Client: What surface does this nanobody cover on Spore-associated protein A from Actinomycetes?

Consultant: It covers a hydrophobic patch beside the N-terminus and a tyrosine-bearing loop flanked by charged residues. All structures and outcomes here are computed predictions, and real binding may differ.

Client: Here is the target: MQACGSGYQVIDSATLTDGGGRRQGRVYLLYHAGNGNNCVVTLKDTAVGVRTAVSAYLEVQGRARSTDSGSFDYYAGPVRASAAGACVKWGGATGGVSYGSGFEHCD

And the starting binder: EVQLLESGGGEVQPGGSLRLSCAASGFTVDDYIMSWYRQAPGKQREWVSTIVILDATYYAESVKGRFTISRDNAKNTLYLQMSSLRAEDTAVYYCAKAPRSHRASRDDMDSWGQGTLVTVKP

The predicted pose of the binder on its target:
Amino acid sequence: MQACGSGYQVIDSATLTDGGGRRQGRVYLLYHAGNGNNCVVTLKDTAVGVRTAVSAYLEVQGRARSTDSGSFDYYAGPVRASAAGACVKWGGATGGVSYGSGFEHCD
Amino acid sequence: EVQLLESGGGEVQPGGSLRLSCAASGFTVDDYIMSWYRQAPGKQREWVSTIVILDATYYAESVKGRFTISRDNAKNTLYLQMSSLRAEDTAVYYCAKAPRSHRASRDDMDSWGQGTLVTVKP
């Protein structure tokens, strides 16, 4: 499965590390320079192949947050939004650990 | 029409290597969760390896460090590189395609190849 579709590149990411130092997953922010769209995916690193809670979200400044959340085997997302000229918040969770950005990547 | 055609099986000595191929048609392998399964005589089909979005790869504990799943979008082909083969790896190996959904589980594969036999000599 392609990440978000053709033309997307990873531009940011965050490792989801629990209080004991164990990596639970990683959240990726992707960008398509041709159309200005953003995309978020959260990959699981534990309990892979077992349905556990995982989420990914993308929020364009001034608009409601778009979220993909549920009990999934491998990942949440892709969550896409058009964000040309606007800042985004992005984030996700798995394994009881979450990451959320402030508004950033404003173009 | 979706088709999956495995090849590359055969007989090998313990410790040997094989690369299995799964040529796909009717869909693009990069767009789907793709997996390898195997079935030894008299046993249930068991999951071996999966490749998902961003080419993230996952392996059954019994094959970690010995098998590598990959895909080549230009050839529309899924691969399983097997090394350090053992007698317990003897099985018919199947490639499988999930429906277009990240919610798919190991039990949700909707298309299967006919399989390729791997025999690791005792």

How do they meet?

Consultant: Numbering runs sequentially along each chain, without an antibody scheme. In the binder's CDR2 loop, Ile53 and Leu54 cover target Ala3, Val41 and Leu43, while Val52 and Tyr58 lean on target Tyr74. CDR3 reaches target Arg51, Asp68 and Phe72. Each variant is compared with the reference, the best design so far.

Client: What do I33V and Y58V do?

Consultant: Predicted binding is weaker. Val58 still touches target Val48 but loses Tyr74 and the hydrogen bond to Lys44's backbone. In CDR1, Val33 meets target Tyr74 instead of Tyr75. The smaller side chains probably cover this surface less well.

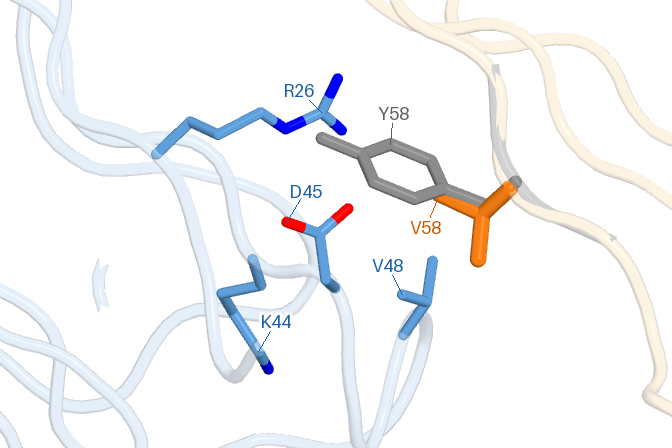
Y58V is shown with the old side chain gray, the new one orange, and target residues including Lys44 and Val48 blue. Here and below, any dashes link polar atoms that lie close in one sampled model; the text goes by what most predictions agree on, which may be fewer bonds.

Client: What about A104G and R106I in CDR3?

Consultant: This variant is a better predicted binder and becomes the reference. Gly104 and His102 gain backbone hydrogen bonds to target Asp73, perhaps because glycine lets the loop settle closer. That comes despite position 106 releasing target Val48 and Gly49, and binder Arg103 losing its salt bridge to target Asp68.

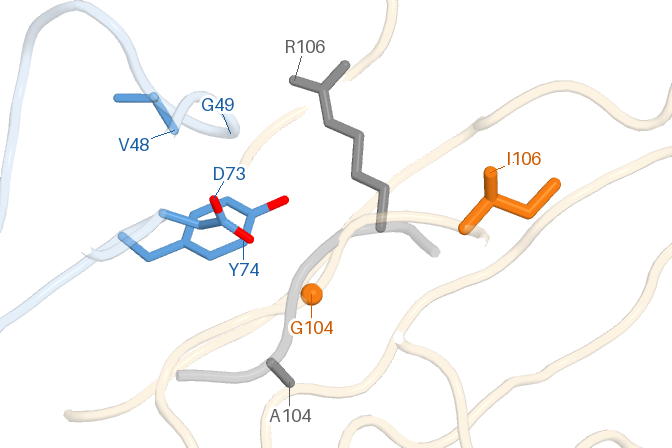
A104G and R106I appear with target Val48, Gly49, Asp73 and Tyr74.

Client: And T50Y, I53V and H102F?

Consultant: By the model, this variant is far less likely to bind, and it has no reliable placement. Phenylalanine cannot make His102's side-chain hydrogen bonds to target Asp68 and Gly77, but either CDR2 mutation could also be responsible.

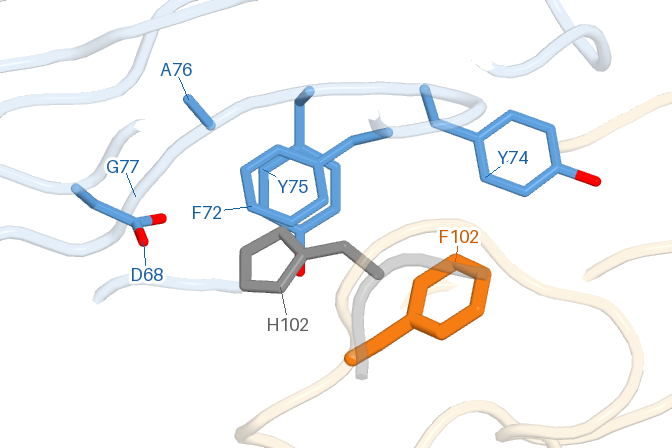
H102F is drawn with target Asp68, Phe72, Tyr75 and Gly77.

Client: How do L54F, A56M and R103Y fare?

Consultant: The modelled interface deteriorates sharply, leaving the new contacts uncertain. In the reference, Leu54 and Ala56 both rest against target Leu43, so enlarging both may crowd it. The part played by replacing Arg103, beside target Arg51, is unclear.

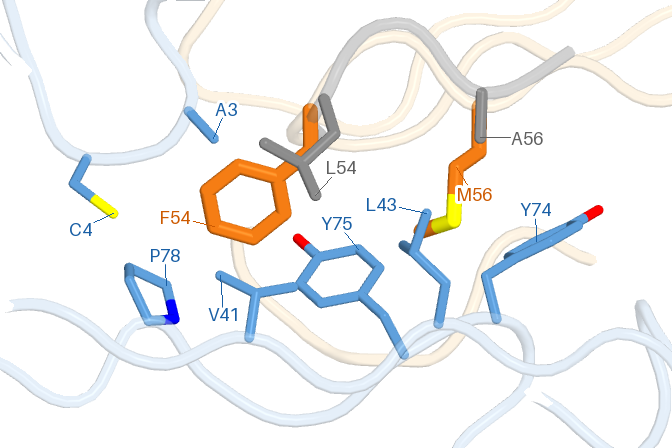
L54F and A56M appear with target Ala3, Val41 and Leu43.

Client: What happens with Y58F, R103S and G104A?

Consultant: Predicted binding is much weaker. Phe58 keeps the ring contacts but lacks the hydroxyl that bonds to target Lys44. Yet Ser103 hydrogen-bonds to target Arg51, and Ala104 keeps its bond to target Asp73 while adding contact with Tyr74. The contacts hardly explain so large a drop.

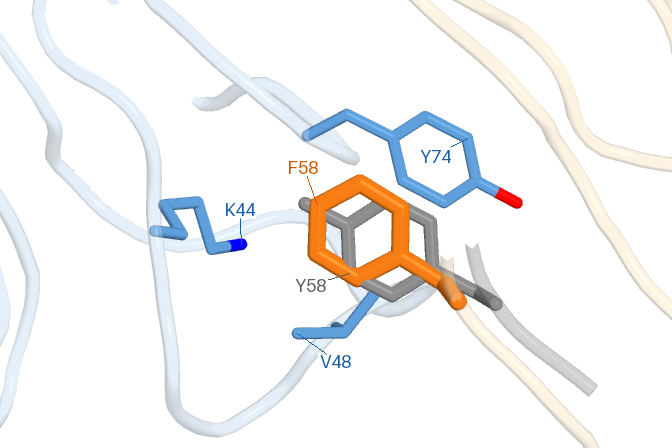
Y58F is shown with target Lys44, Val48 and Tyr74.

Client: And R100S with H102F?

Consultant: That pair is far inferior by the score. Position 100 has no lasting target contact either way. Phe102 loses histidine's hydrogen bonds to target Asp68, Asp73 and Gly77 and only grazes Tyr74 and Tyr75. The binder shifts and sheds some CDR1 and CDR2 packing, suggesting an anchor lost without replacement.

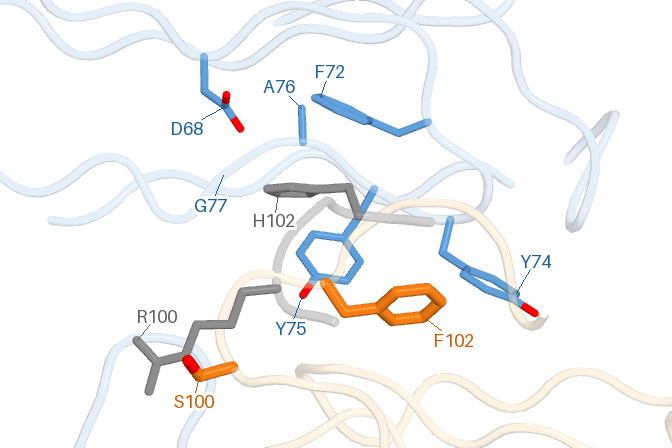
H102F and R100S appear with target Asp68, Phe72, Tyr74 and Tyr75.

Client: What of T50D, V52Y and S105L?

Consultant: They give a much poorer predicted binder, with no dependable pose. Reference Thr50 and Val52 lie against target Tyr74, where a charge and a bulky ring may fit badly. Ser105 only brushes target Asp73, though its mutation could contribute.

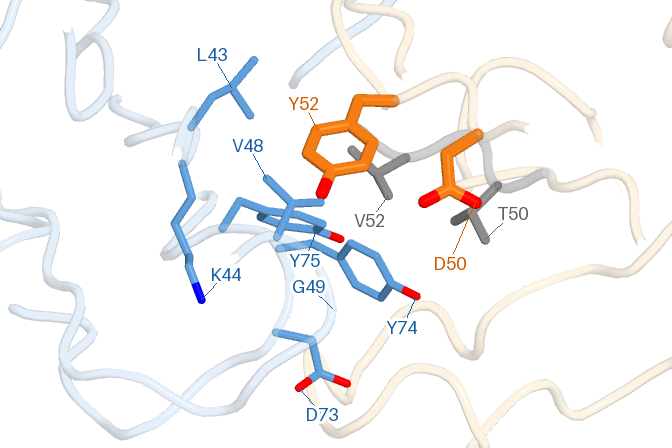
V52Y and T50D are drawn with target Leu43, Val48, Tyr74 and Tyr75.

Client: How about I53M, Y58S and D108S?

Consultant: Binding becomes far less likely, by the model, and the placement is unresolved. The mutations remove a branched side chain from target Val41, a ring from target Tyr74 and a salt bridge from target Arg51. Any of these could matter.

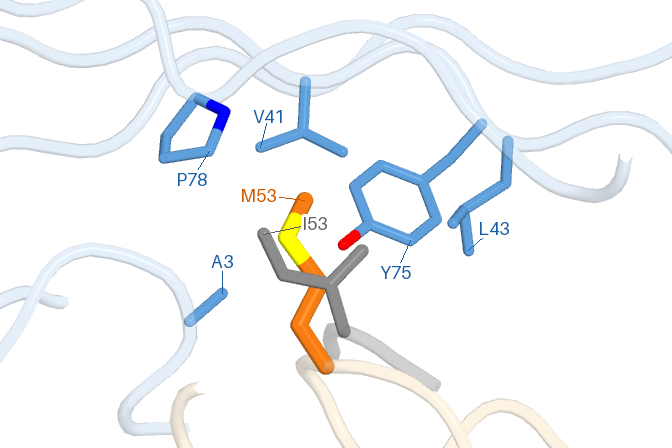
I53M appears with target Ala3, Val41, Tyr75 and Pro78.

Client: And L54W with R103H?

Consultant: Predicted binding weakens greatly, with no trustworthy new contacts. Tryptophan may be too large for leucine's place among target Ala3, Tyr28, Val41 and Leu43, although the mutation beside target Arg51 cannot be separated from it.

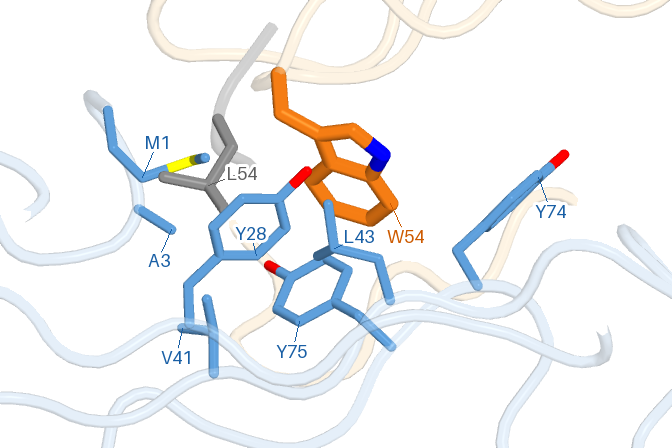
L54W is shown with target Ala3, Tyr28, Val41 and Leu43.

Client: What do D30H and G104Y give?

Consultant: The modelled interface deteriorates badly. His30 loses only a faint touch on target Gln2. Tyr104 makes little contact, and the backbone bonds from binder positions 102 and 104 to target Asp73 disappear, although Arg103 regains target Asp68. A large ring probably prevents the loop's close approach.

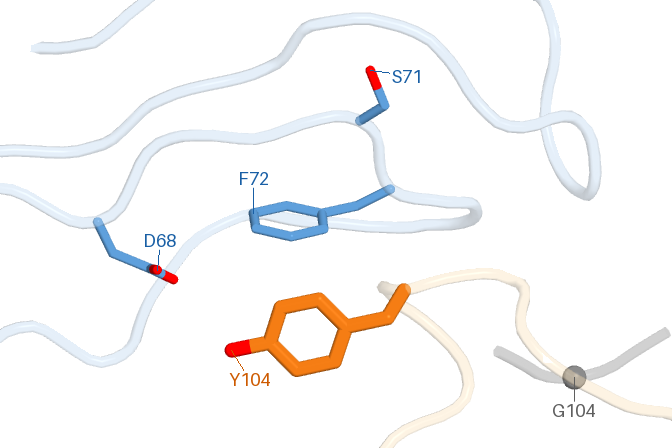
G104Y appears with target Asp68, Ser71 and Phe72.

Client: And I53M with A56V?

Consultant: By the score, this variant is far inferior, and its position is uncertain. Reference Ile53 fits among target Ala3, Val41, Tyr75 and Pro78, with binder Ala56 against target Leu43. Both replacements are hydrophobic, so shape seems to matter here too.

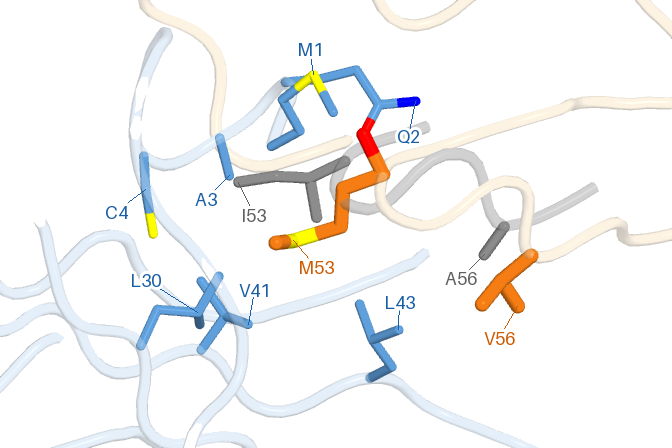
I53M and A56V are drawn with target Ala3, Leu30, Val41 and Leu43.

Client: What about S101P and H102Y?

Consultant: Predicted binding is far weaker, and no convincing arrangement emerges. Tyrosine may not reproduce histidine's bonding geometry with target Asp68 and Gly77. Ser101 has no regular target contact, but proline there could distort the loop.

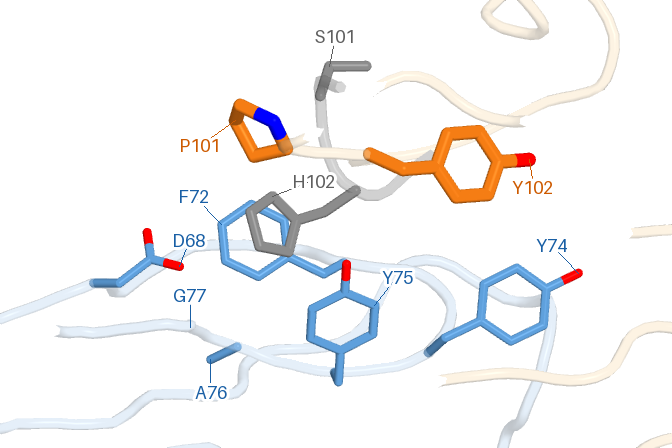
H102Y and S101P appear with target Asp68, Phe72, Tyr75 and Gly77.

Client: How do P99A, H102F and M109L fare?

Consultant: The modelled interface improves, making this the reference. The binder shifts, and Phe102 gives up histidine's contacts to lie against target Cys4, Gly5 and Pro78. The backbones of binder Arg103 and Gly104 bond to target Asp73, Tyr74 and Tyr75, while Asp108 loses its salt bridge to target Arg51. Neither Ala99 nor Leu109 holds the target, but since the earlier Phe102 variants fare poorly, one or both may help CDR3 rearrange.

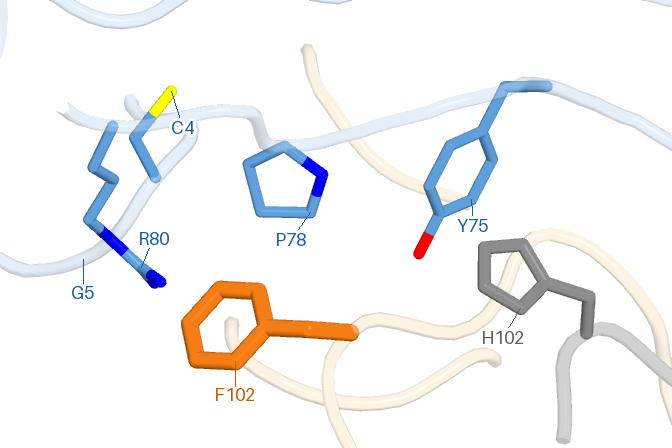
H102F is shown with target Cys4, Gly5, Tyr75 and Pro78.

Client: What happens with I53Y and L54F?

Consultant: The variant is much less likely to bind, by the model, and cannot be placed reliably. Reference Ile53 and Leu54 share target Ala3 and Val41, and Leu54's backbone now bonds to target Gln2. Two aromatic rings probably overfill that space.

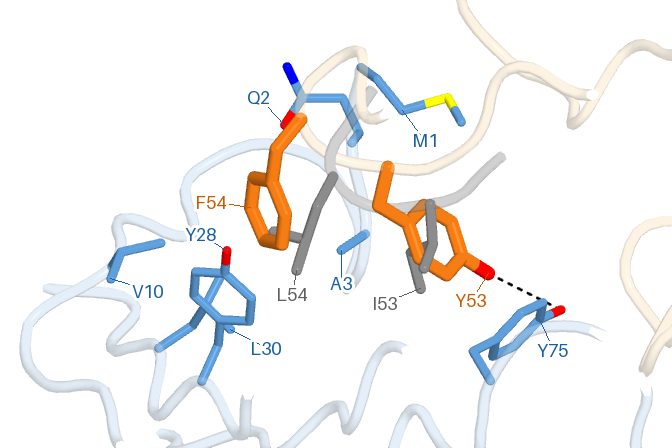
L54F and I53Y appear with target Met1, Gln2, Ala3 and Tyr28.

Client: And D30T with S105G?

Consultant: It is a far poorer predicted binder. Position 30 stays marginal, but Gly105 loses serine's hydrogen bonds to target Asp73. The binder moves, Phe102 leaves target Cys4 and Pro78, and Arg103 loses its bond to target Tyr75. Serine may therefore brace the loop.

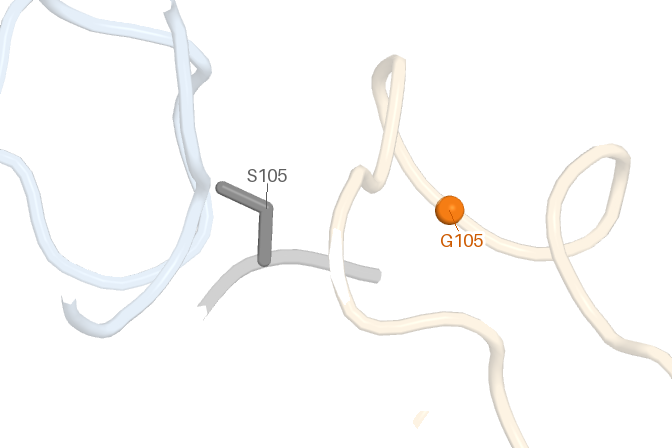
S105G is shown with no target residue near enough to draw.

Client: What about I33L, V52T and S105T?

Consultant: Predicted binding is much weaker, with the pose left in doubt. Reference Ile33 and Val52 press on target Tyr74, and Ser105 bonds to target Asp73. Altered branching, added polarity or an extra methyl could each disturb that fit.

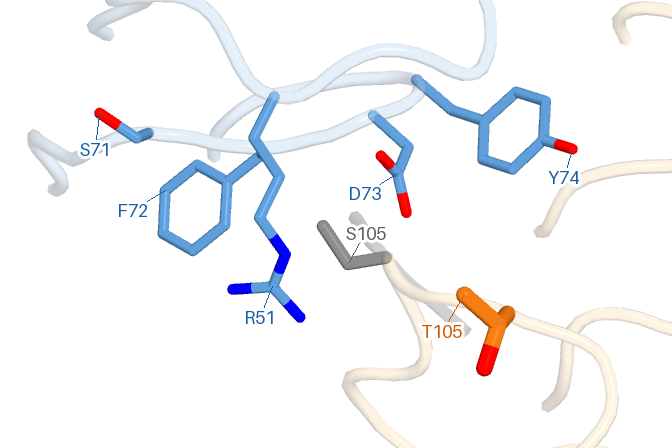
S105T appears with target Arg51, Phe72, Asp73 and Tyr74.

Client: Which design is best overall?

Consultant: The one carrying P99A, H102F, A104G, R106I and M109L, which is far superior to the start by the score and has a confidently predicted interface.

Its sequence is: EVQLLESGGGEVQPGGSLRLSCAASGFTVDDYIMSWYRQAPGKQREWVSTIVILDATYYAESVKGRFTISRDNAKNTLYLQMSSLRAEDTAVYYCAKAARSFRGSIDDLDSWGQGTLVTVKP

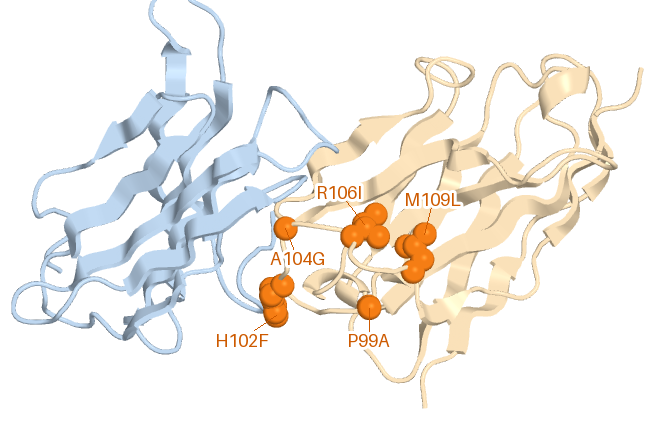
The whole complex shows the target pale blue and the binder pale orange, with side chains that differ from the start as orange spheres.

Client: So what does this target want from a binder?

Consultant: The predictions favor branched aliphatic side chains, Ile53 and Leu54, on the target patch around Ala3, Val41 and Leu43. They also favor nonpolar packing around target Tyr74 from binder Ile33, Val52, Ile106 and the ring of Tyr58.

In CDR3, they favor a backbone lying close along target Asp73 to Tyr75, with glycine at 104, a hydrogen-bonding serine at 105, and Asp107 paired with target Arg51. Binder Phe102 suits the target's Cys4 and Pro78, but appears in an improved variant only alongside Ala99 and Leu109.

The predictions argue against extra bulk at binder positions 52 to 54 or 104, a small side chain at 58, and removing hydrogen bonds without compensating contacts. Since every variant combines mutations, these preferences for single positions remain inferences.